User: What chemical problem does this site on glycine cleavage system H protein, from Bacteroidota, pose for an antibody Fv?

Target: MKYSKEHTWVTIEGDTATVGISHFAQQQLGDIVYVDVESVGTTLAQDAIFGTIEAIKTVSDLFMPIAGEVVAFNEELLQHPEKVNKHPYTEGWIIKIKPTQPQEYDLLLSEEEYNELYAQV

Starting Fv: VH: QVQLVQSGAEVKKPGASVKVSCKASGYTFTDHLIHWVRQAPGQGLEWVGWIYPKSGKTWYAQKFRGRVTMTRDTSISTAYMELSRLRSDDTAVYYCARTGGTGAFKDDGLDPWGRGTLVTVSS VL: QAVLTQPPSVSGAPGQRVTISCTGSSSNIGAGEDVHWYQQLPGTAPKLLIYEDNKRPSGVPDRFSGSKSGTSASLAITGLQAEDEADYYCQSYDSSLKARVFGGGTQLTVL

Backbone model:
Amino acid sequence: MKYSKEHTWVTIEGDTATVGISHFAQQQLGDIVYVDVESVGTTLAQDAIFGTIEAIKTVSDLFMPIAGEVVAFNEELLQHPEKVNKHPYTEGWIIKIKPTQPQEYDLLLSEEEYNELYAQV
Amino acid sequence: QVQLVQSGAEVKKPGASVKVSCKASGYTFTDHLIHWVRQAPGQGLEWVGWIYPKSGKTWYAQKFRGRVTMTRDTSISTAYMELSRLRSDDTAVYYCARTGGTGAFKDDGLDPWGRGTLVTVSS
Amino acid sequence: QAVLTQPPSVSGAPGQRVTISCTGSSSNIGAGEDVHWYQQLPGTAPKLLIYEDNKRPSGVPDRFSGSKSGTSASLAITGLQAEDEADYYCQSYDSSLKARVFGGGTQLTVL
Repeated sequence: MKYSKEHTWVTIEGDTATVGISHFAQQQLGDIVYVDVESVGTTLAQDAIFGTIEAIKTVSDLFMPIAGEVVAFNEELLQHPEKVNKHPYTEGWIIKIKPTQPQEYDLLLSEEEYNELYAQV
Repeated sequence: QVQLVQSGAEVKKPGASVKVSCKASGYTFTDHLIHWVRQAPGQGLEWVGWIYPKSGKTWYAQKFRGRVTMTRDTSISTAYMELSRLRSDDTAVYYCARTGGTGAFKDDGLDPWGRGTLVTVSS
Repeated sequence: QAVLTQPPSVSGAPGQRVTISCTGSSSNIGAGEDVHWYQQLPGTAPKLLIYEDNKRPSGVPDRFSGSKSGTSASLAITGLQAEDEADYYCQSYDSSLKARVFGGGTQLTVL
């Protein structure tokens, strides 16, 4: 699992990657009330916006950790957005993508590097 | 230059409604929350709620639920706050204010603020 | 009965240092929620002075600084000037109220 500086995580399994937001990011947002993804079927570059996430406290855009075609949205989040708070790395996944620039993964932050940048701020 | 321009002062009777406008310029209106904050004469700041212009989603402080409605018109970059069943203690300056950041998971504070709209409720 | 408690007034002479406290609880500042500070000059709208505990927006002099510890935050002003005479408000998020909350405000007088 690797992390972007925009607080998205990504895991790759075969030709498909799964994307969500980090535990740090869900803590900063507070209670999540809505996740909006209209990008399924599109190809997006690294750092492009693929959706928005809305919480009681605030709202944020969601950024692609690596370039890819967005192939699925986690539709459980339409009824149960709190899964992003409770299980951000498992049931709280947001999109699945087919990477178009898989070498970008190797340049992302490790868990250790990510925690050094954001856990101490 | 980022600006929030508010509608002019209003005088209302108890039981009436008021709708205050907040026109944004100098940035992408849909990328930032708009907050509404009021200040009664000689008093401190009181948070009313926020609207996200992209989706129209709102969140109101408990005190105002059932009396406040926040809306926006993205075609003219304008946010609105309507307060109904006005009482004399609703007399205040009503400010709109933008969040400082976009796409951030943190609140960057409120920057800029509108100049405020005085709403006076008297018989 | 502001959720965040500030002293009603503070004063200092030109060139001196003053601090303004902002005391919250475990449901706001004590939960690690950010603290922002606003300056309100007489007859004007509030202006963002400090955000995210200790960050200054562009155009705010470095003689203004913020800090946070435990359930409290502090605004420090060094090298006091006459134009610093204003009301100062702290602001945070409260998870019990699910709302932004302001301090009651502090009137700074420069003597």

Reply: The site mixes greasy side chains, such as I56 and V59, with acidic E54 and D61 and basic K57. A binder has to cover the former without stranding the charges away from water. All structures and outcomes here are computed, not measured.

Numbering runs sequentially along each chain. Binder residues are marked heavy or light, and unmarked residues are the target's. Each design is compared with the baseline, the best so far.

User: Heavy K57, in CDR-H2, lies against Y34 and E54. Would K to N at position 57 strengthen the grip?

Reply: Yes, predicted binding strengthens greatly, and this becomes the baseline. Asparagine hydrogen-bonds to E54, probably a better-aimed interaction than lysine offers. The heavy F105 backbone also gains a bond to S60, while heavy K54 loses its salt bridge with D61.

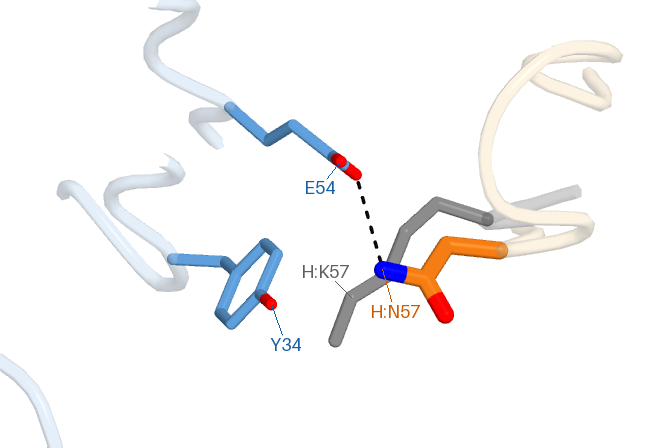
Heavy K to N at position 57 beside Y34 and E54, with the old side chain gray, the new orange and target residues blue. Throughout, dashed lines are the polar contacts of just the one model drawn; some don't hold up in repeat predictions, and the text doesn't count them.

User: Given that hydrogen bond to E54, what's N to R at heavy position 57 likely to do to binding?

Reply: Likely nothing, so asparagine stays. Arginine forms a salt bridge with E54 and touches V33 and Y34. Either way of engaging E54 seems to serve.

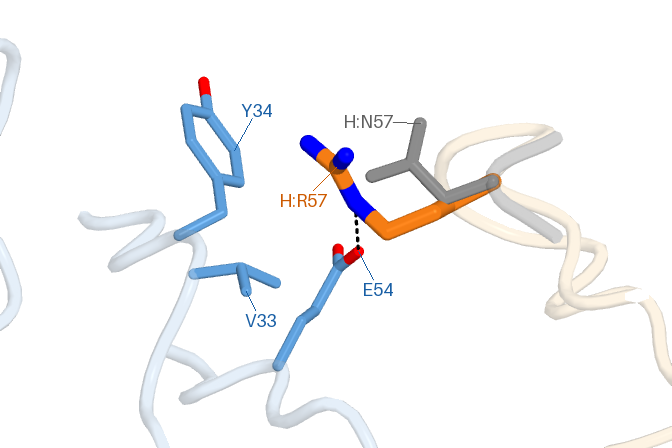
Heavy N to R at position 57, with V33, Y34 and E54.

User: Heavy L33, in CDR-H1, touches V59. Is L to F at position 33 beneficial, detrimental or neutral?

Reply: Detrimental, by prediction. The ring reaches T58 as well as V59, and heavy W50 meets I56. Added contacts don't explain a loss, though the ring may be too bulky.

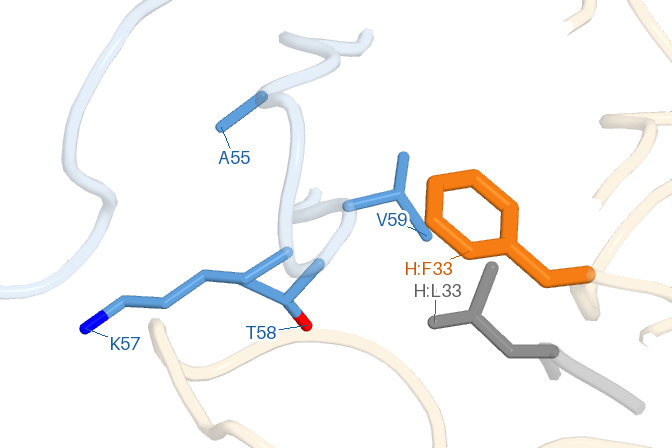
Heavy L to F at position 33, near T58 and V59.

User: Heavy Y52, in CDR-H2, rests on E54 and V59. With Y to L at position 52, does the binder hold on any differently?

Reply: Yes, its predicted hold is far weaker. Leucine touches the same residues, but the heavy F105 backbone bond to S60 disappears. A flat ring may seat the binder better than a branched chain.

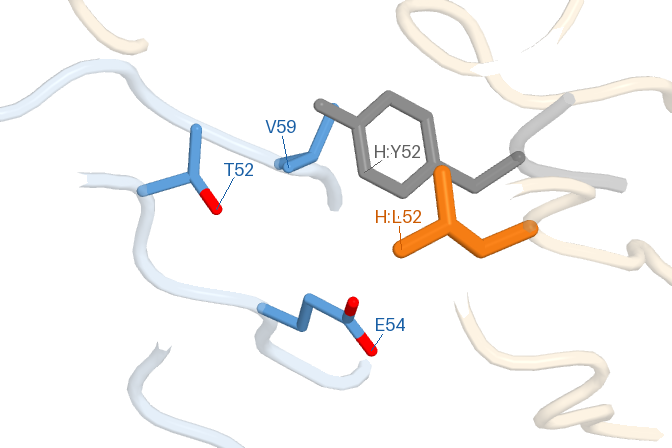
Heavy Y to L at position 52, with T52, E54 and V59.

User: What's the likely effect of Y to F at heavy position 52, over the same E54 and V59?

Reply: Likely no real change, and tyrosine stays. Phenylalanine keeps both contacts, suggesting that the ring matters more than the hydroxyl.

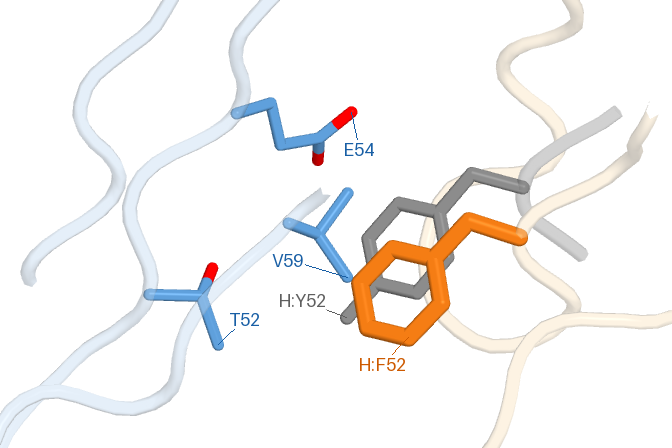
Heavy Y to F at position 52, with T52, E54 and V59.

User: Light R100, in CDR-L3, hydrogen-bonds to the target's K57 backbone. Is R to H at position 100 likely to harm binding?

Reply: No, it is predicted to help, and joins the baseline. Histidine keeps that bond and nestles against K57. Heavy L33 reaches T58, and heavy W50 and light Y93 meet I56, so the compact side chain may let this target loop settle closer.

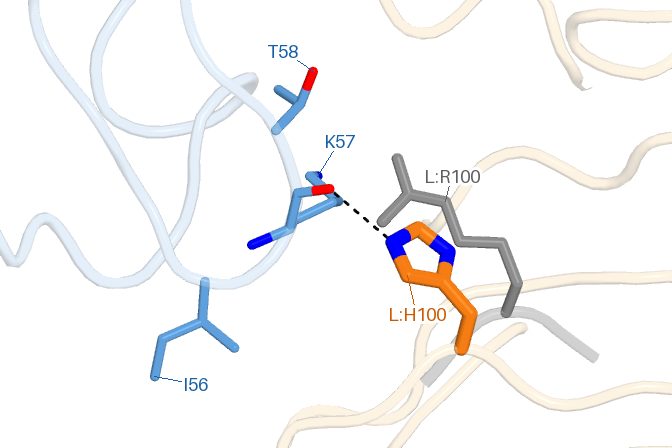
Light R to H at position 100, beside I56, K57 and T58.

User: Heavy W59, in CDR-H2, covers V33 and I56. Would W to M at position 59 strengthen the grip?

Reply: No, the modelled grip weakens. Methionine touches both residues and CDR-H3 gains backbone bonds, but heavy W50 loses its hydrogen bond and packing with I56. The cost may come through that neighbour.

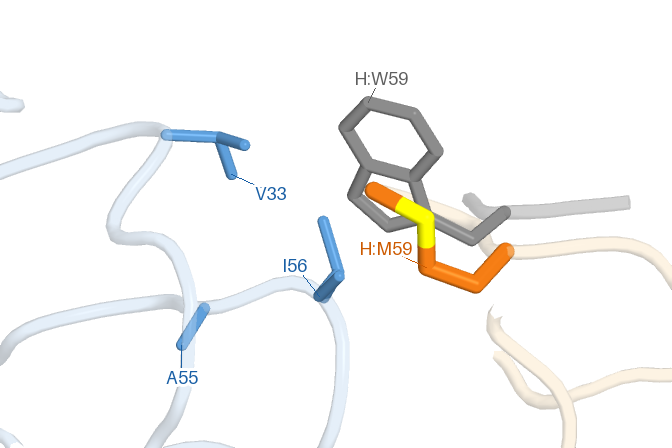
Heavy W to M at position 59, with V33, A55 and I56.

User: Heavy F105, in CDR-H3, sits among H7, I21, A25, L29, S60 and L62. What's F to L there likely to do, together with W to F at heavy position 59, over V33 and I56?

Reply: Enhance binding, the predictions say, so both enter the baseline. Heavy L105 contacts H7, Q28, L29 and S60, without the backbone bond to S60. Heavy F59 adds A55, and heavy W50 shifts its packing from I56 to K57. Smaller hydrophobic groups may fit more comfortably, but neither substitution can be credited alone.

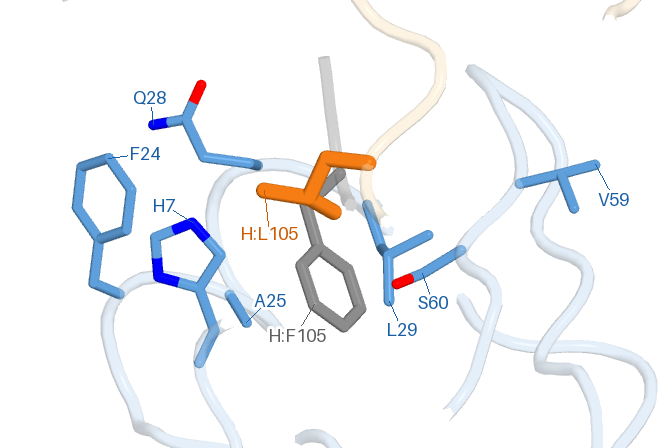
Heavy F to L at position 105, among H7, Q28, L29 and S60.

User: Heavy F59 now touches V33, A55 and I56. Choose one label for F to M at position 59: beneficial, detrimental or neutral.

Reply: Neutral, as computed. Methionine retains only I56. It falls short of tryptophan in the earlier baseline yet matches phenylalanine here, so its effect may depend on the surroundings.

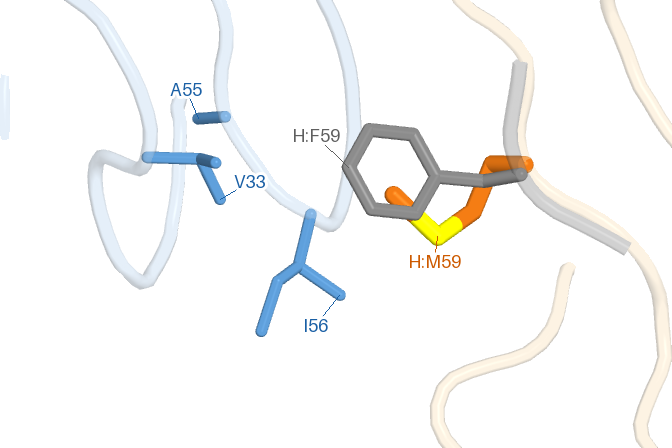
Heavy F to M at position 59, with V33, A55 and I56.

User: If we swap F to V at heavy position 59, against that same patch, does the hold change?

Reply: Not really; the predicted hold is about the same, and phenylalanine stays. Valine also touches only I56, which may be enough in this baseline.

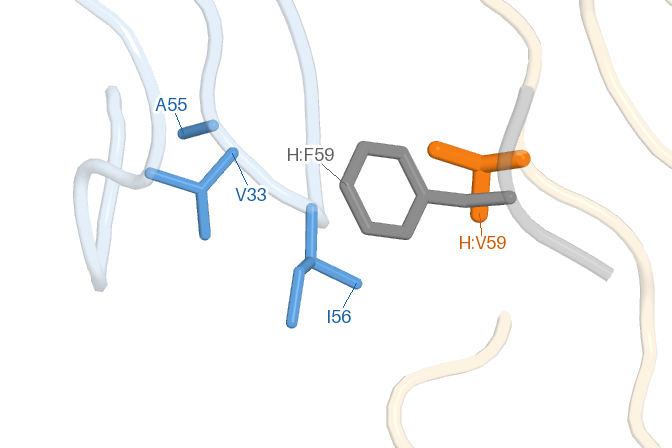
Heavy F to V at position 59, with V33, A55 and I56.

User: Heavy D107, in CDR-H3, only grazes Q28 and T58. What's the likely effect of D to G at position 107?

Reply: Likely a loss in computed binding. Glycine makes no lasting contact, and heavy W50 lets go of the target's K57. Glycine's flexibility may unsettle the loop.

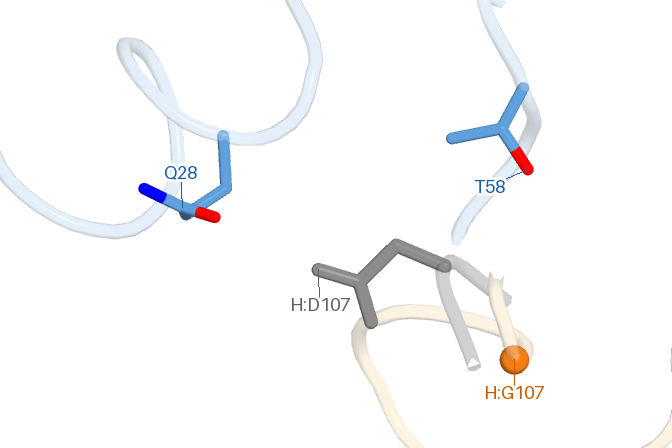
Heavy D to G at position 107, near Q28 and T58.

User: Heavy L33 touches T58 and V59, while heavy L105 meets H7, Q28, L29 and S60. Is L to I at position 33 with L to Y at position 105 likely to be harmful?

Reply: Yes, harm is predicted. Isoleucine keeps its partners and tyrosine reaches further, to E6, I21, A25 and L62, but hydrogen bonds from heavy W50 to K57 and heavy Y52 to D61 vanish. Either altered shape could be responsible.

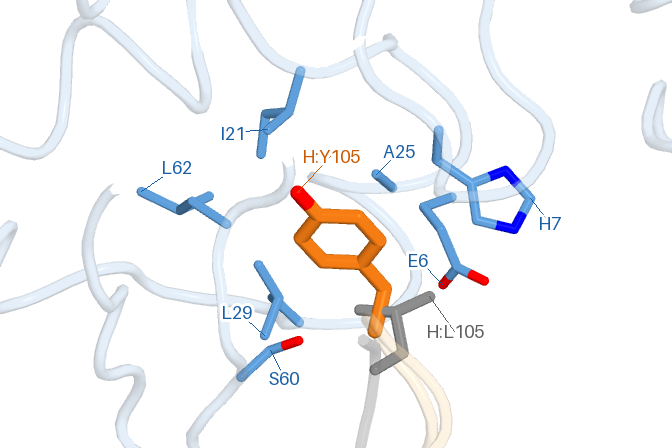
Heavy L to Y at position 105, among E6, H7, I21, L29 and L62.

User: Heavy Y52 lies on V59 and hydrogen-bonds to D61. Would Y to K at position 52 strengthen the grip?

Reply: No, the predicted grip weakens sharply. Lysine bonds to T52 and forms a salt bridge with E54, but leaves V59, while heavy W50 loses K57 and T58. As with leucine, the missing ring is the probable cause.

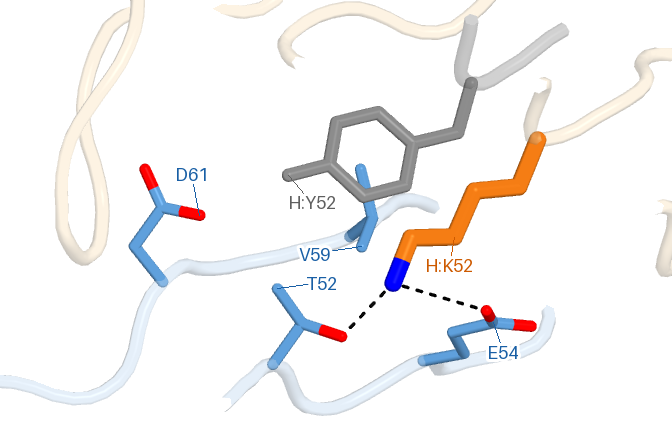
Heavy Y to K at position 52, with T52, E54, V59 and D61.

User: Heavy N57 bonds to E54, and heavy G103, in CDR-H3, brushes E6. What are N to D at position 57 and G to D at position 103 likely to do together?

Reply: Greatly diminish predicted binding. Heavy D57 sits by E54 without the hydrogen bond, and heavy D103 lies near E6. Repulsion between acids is plausible at both, though their shares can't be separated.

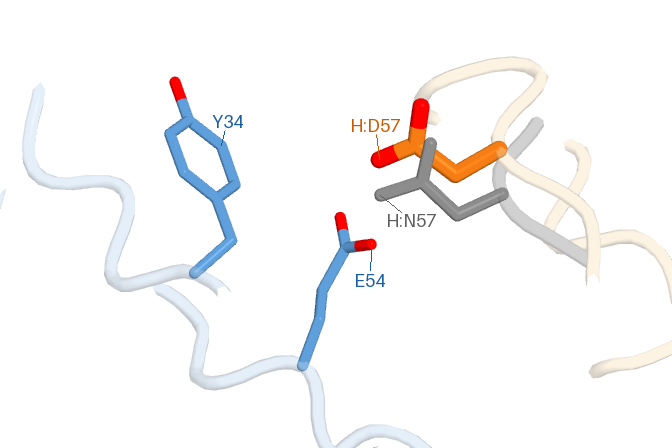
Heavy N to D at position 57, beside Y34 and E54.

User: Light Y93, in CDR-L3, leans on the target's K57. Is Y to D at position 93 beneficial, detrimental or neutral?

Reply: Strongly detrimental, by prediction. Aspartate still touches K57 but forms no salt bridge, and heavy W50 loses its contacts there. The lysine's hydrocarbon stem seems to prefer a ring alongside it.

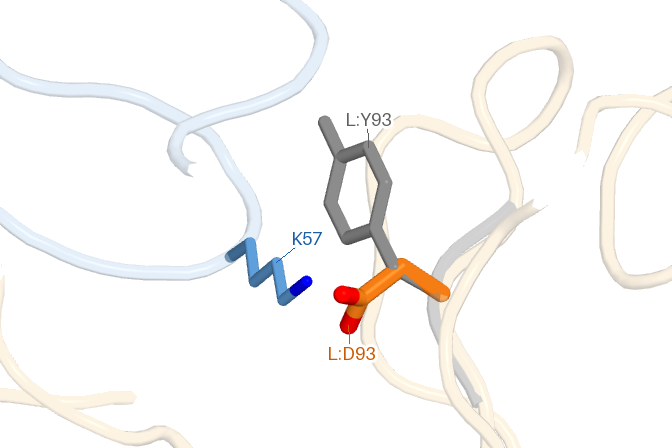
Light Y to D at position 93 beside target K57, with the old binder laid onto the new pose.

User: Light E33, in CDR-L1, forms a salt bridge with that lysine. With E to D at position 33, does the binder hold on differently?

Reply: Not really; the computed hold is much as before, so glutamate stays. The bridge survives, suggesting that either acid can reach.

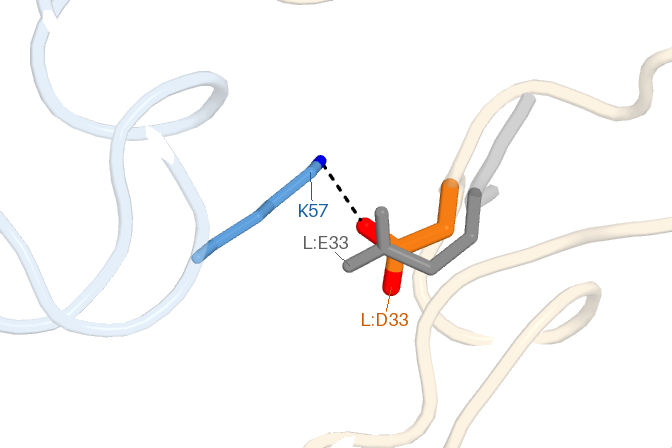
Light E to D at position 33, beside target K57.

User: Heavy K106, in CDR-H3, bonds through its backbone to T58 and V59, touches V59 and pairs with the charge of D61. What's the likely effect of K to P at position 106?

Reply: Likely a gain in modelled binding, and proline is kept. It gives up those polar bonds and lies against V59 and S60. Heavy G103 gains a backbone bond with D61, heavy D108 bonds to T58, and heavy L105 reaches F24. Proline may stiffen the loop in a shape that suits its neighbours.

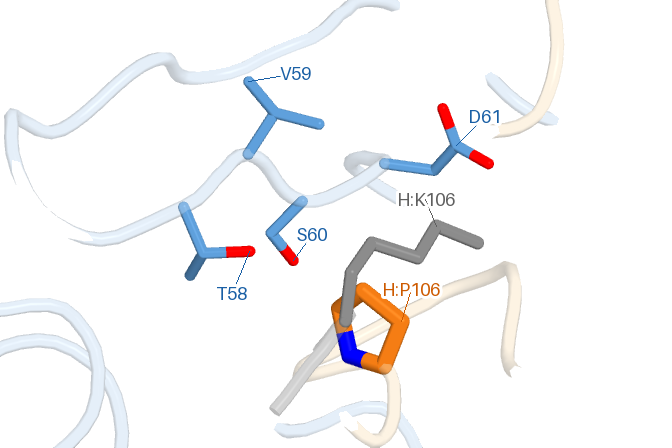
Heavy K to P at position 106, along T58, V59, S60 and D61.

User: Which design is best overall?

Reply: The one combining heavy N57, F59, L105 and P106 with light H100. It is predicted to bind far better than the start, with a confidently modelled interface.

Its sequence: VH: QVQLVQSGAEVKKPGASVKVSCKASGYTFTDHLIHWVRQAPGQGLEWVGWIYPKSGNTFYAQKFRGRVTMTRDTSISTAYMELSRLRSDDTAVYYCARTGGTGALPDDGLDPWGRGTLVTVSS VL: QAVLTQPPSVSGAPGQRVTISCTGSSSNIGAGEDVHWYQQLPGTAPKLLIYEDNKRPSGVPDRFSGSKSGTSASLAITGLQAEDEADYYCQSYDSSLKAHVFGGGTQLTVL

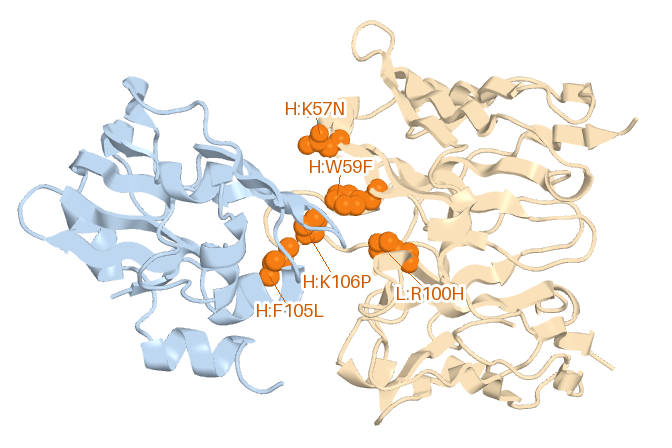
The whole final complex, with the target pale blue, the binder pale orange and side chains that differ from the start as orange spheres.

User: What does this target want from a binder?

Reply: The predictions favor an aromatic ring at heavy 52 over V59, leucine nearby at heavy 33, and a partner for E54, asparagine or arginine, at heavy 57. Around the target's K57 they favor tyrosine at light 93, histidine at light 100 and either acid at light 33, with heavy W50 bonding to the target's backbone.

In CDR-H3 they favor proline at heavy 106, beside a leucine at heavy 105 whose benefit appears only jointly with heavy F59. With that leucine present, heavy 59 accepts several hydrophobic side chains against I56.

They disfavor losing the rings at heavy 52 or light 93, even for a complementary charge, as well as phenylalanine at heavy 33, glycine at heavy 107, heavy I33 paired with heavy Y105, and adding acids opposite E54 and E6 together.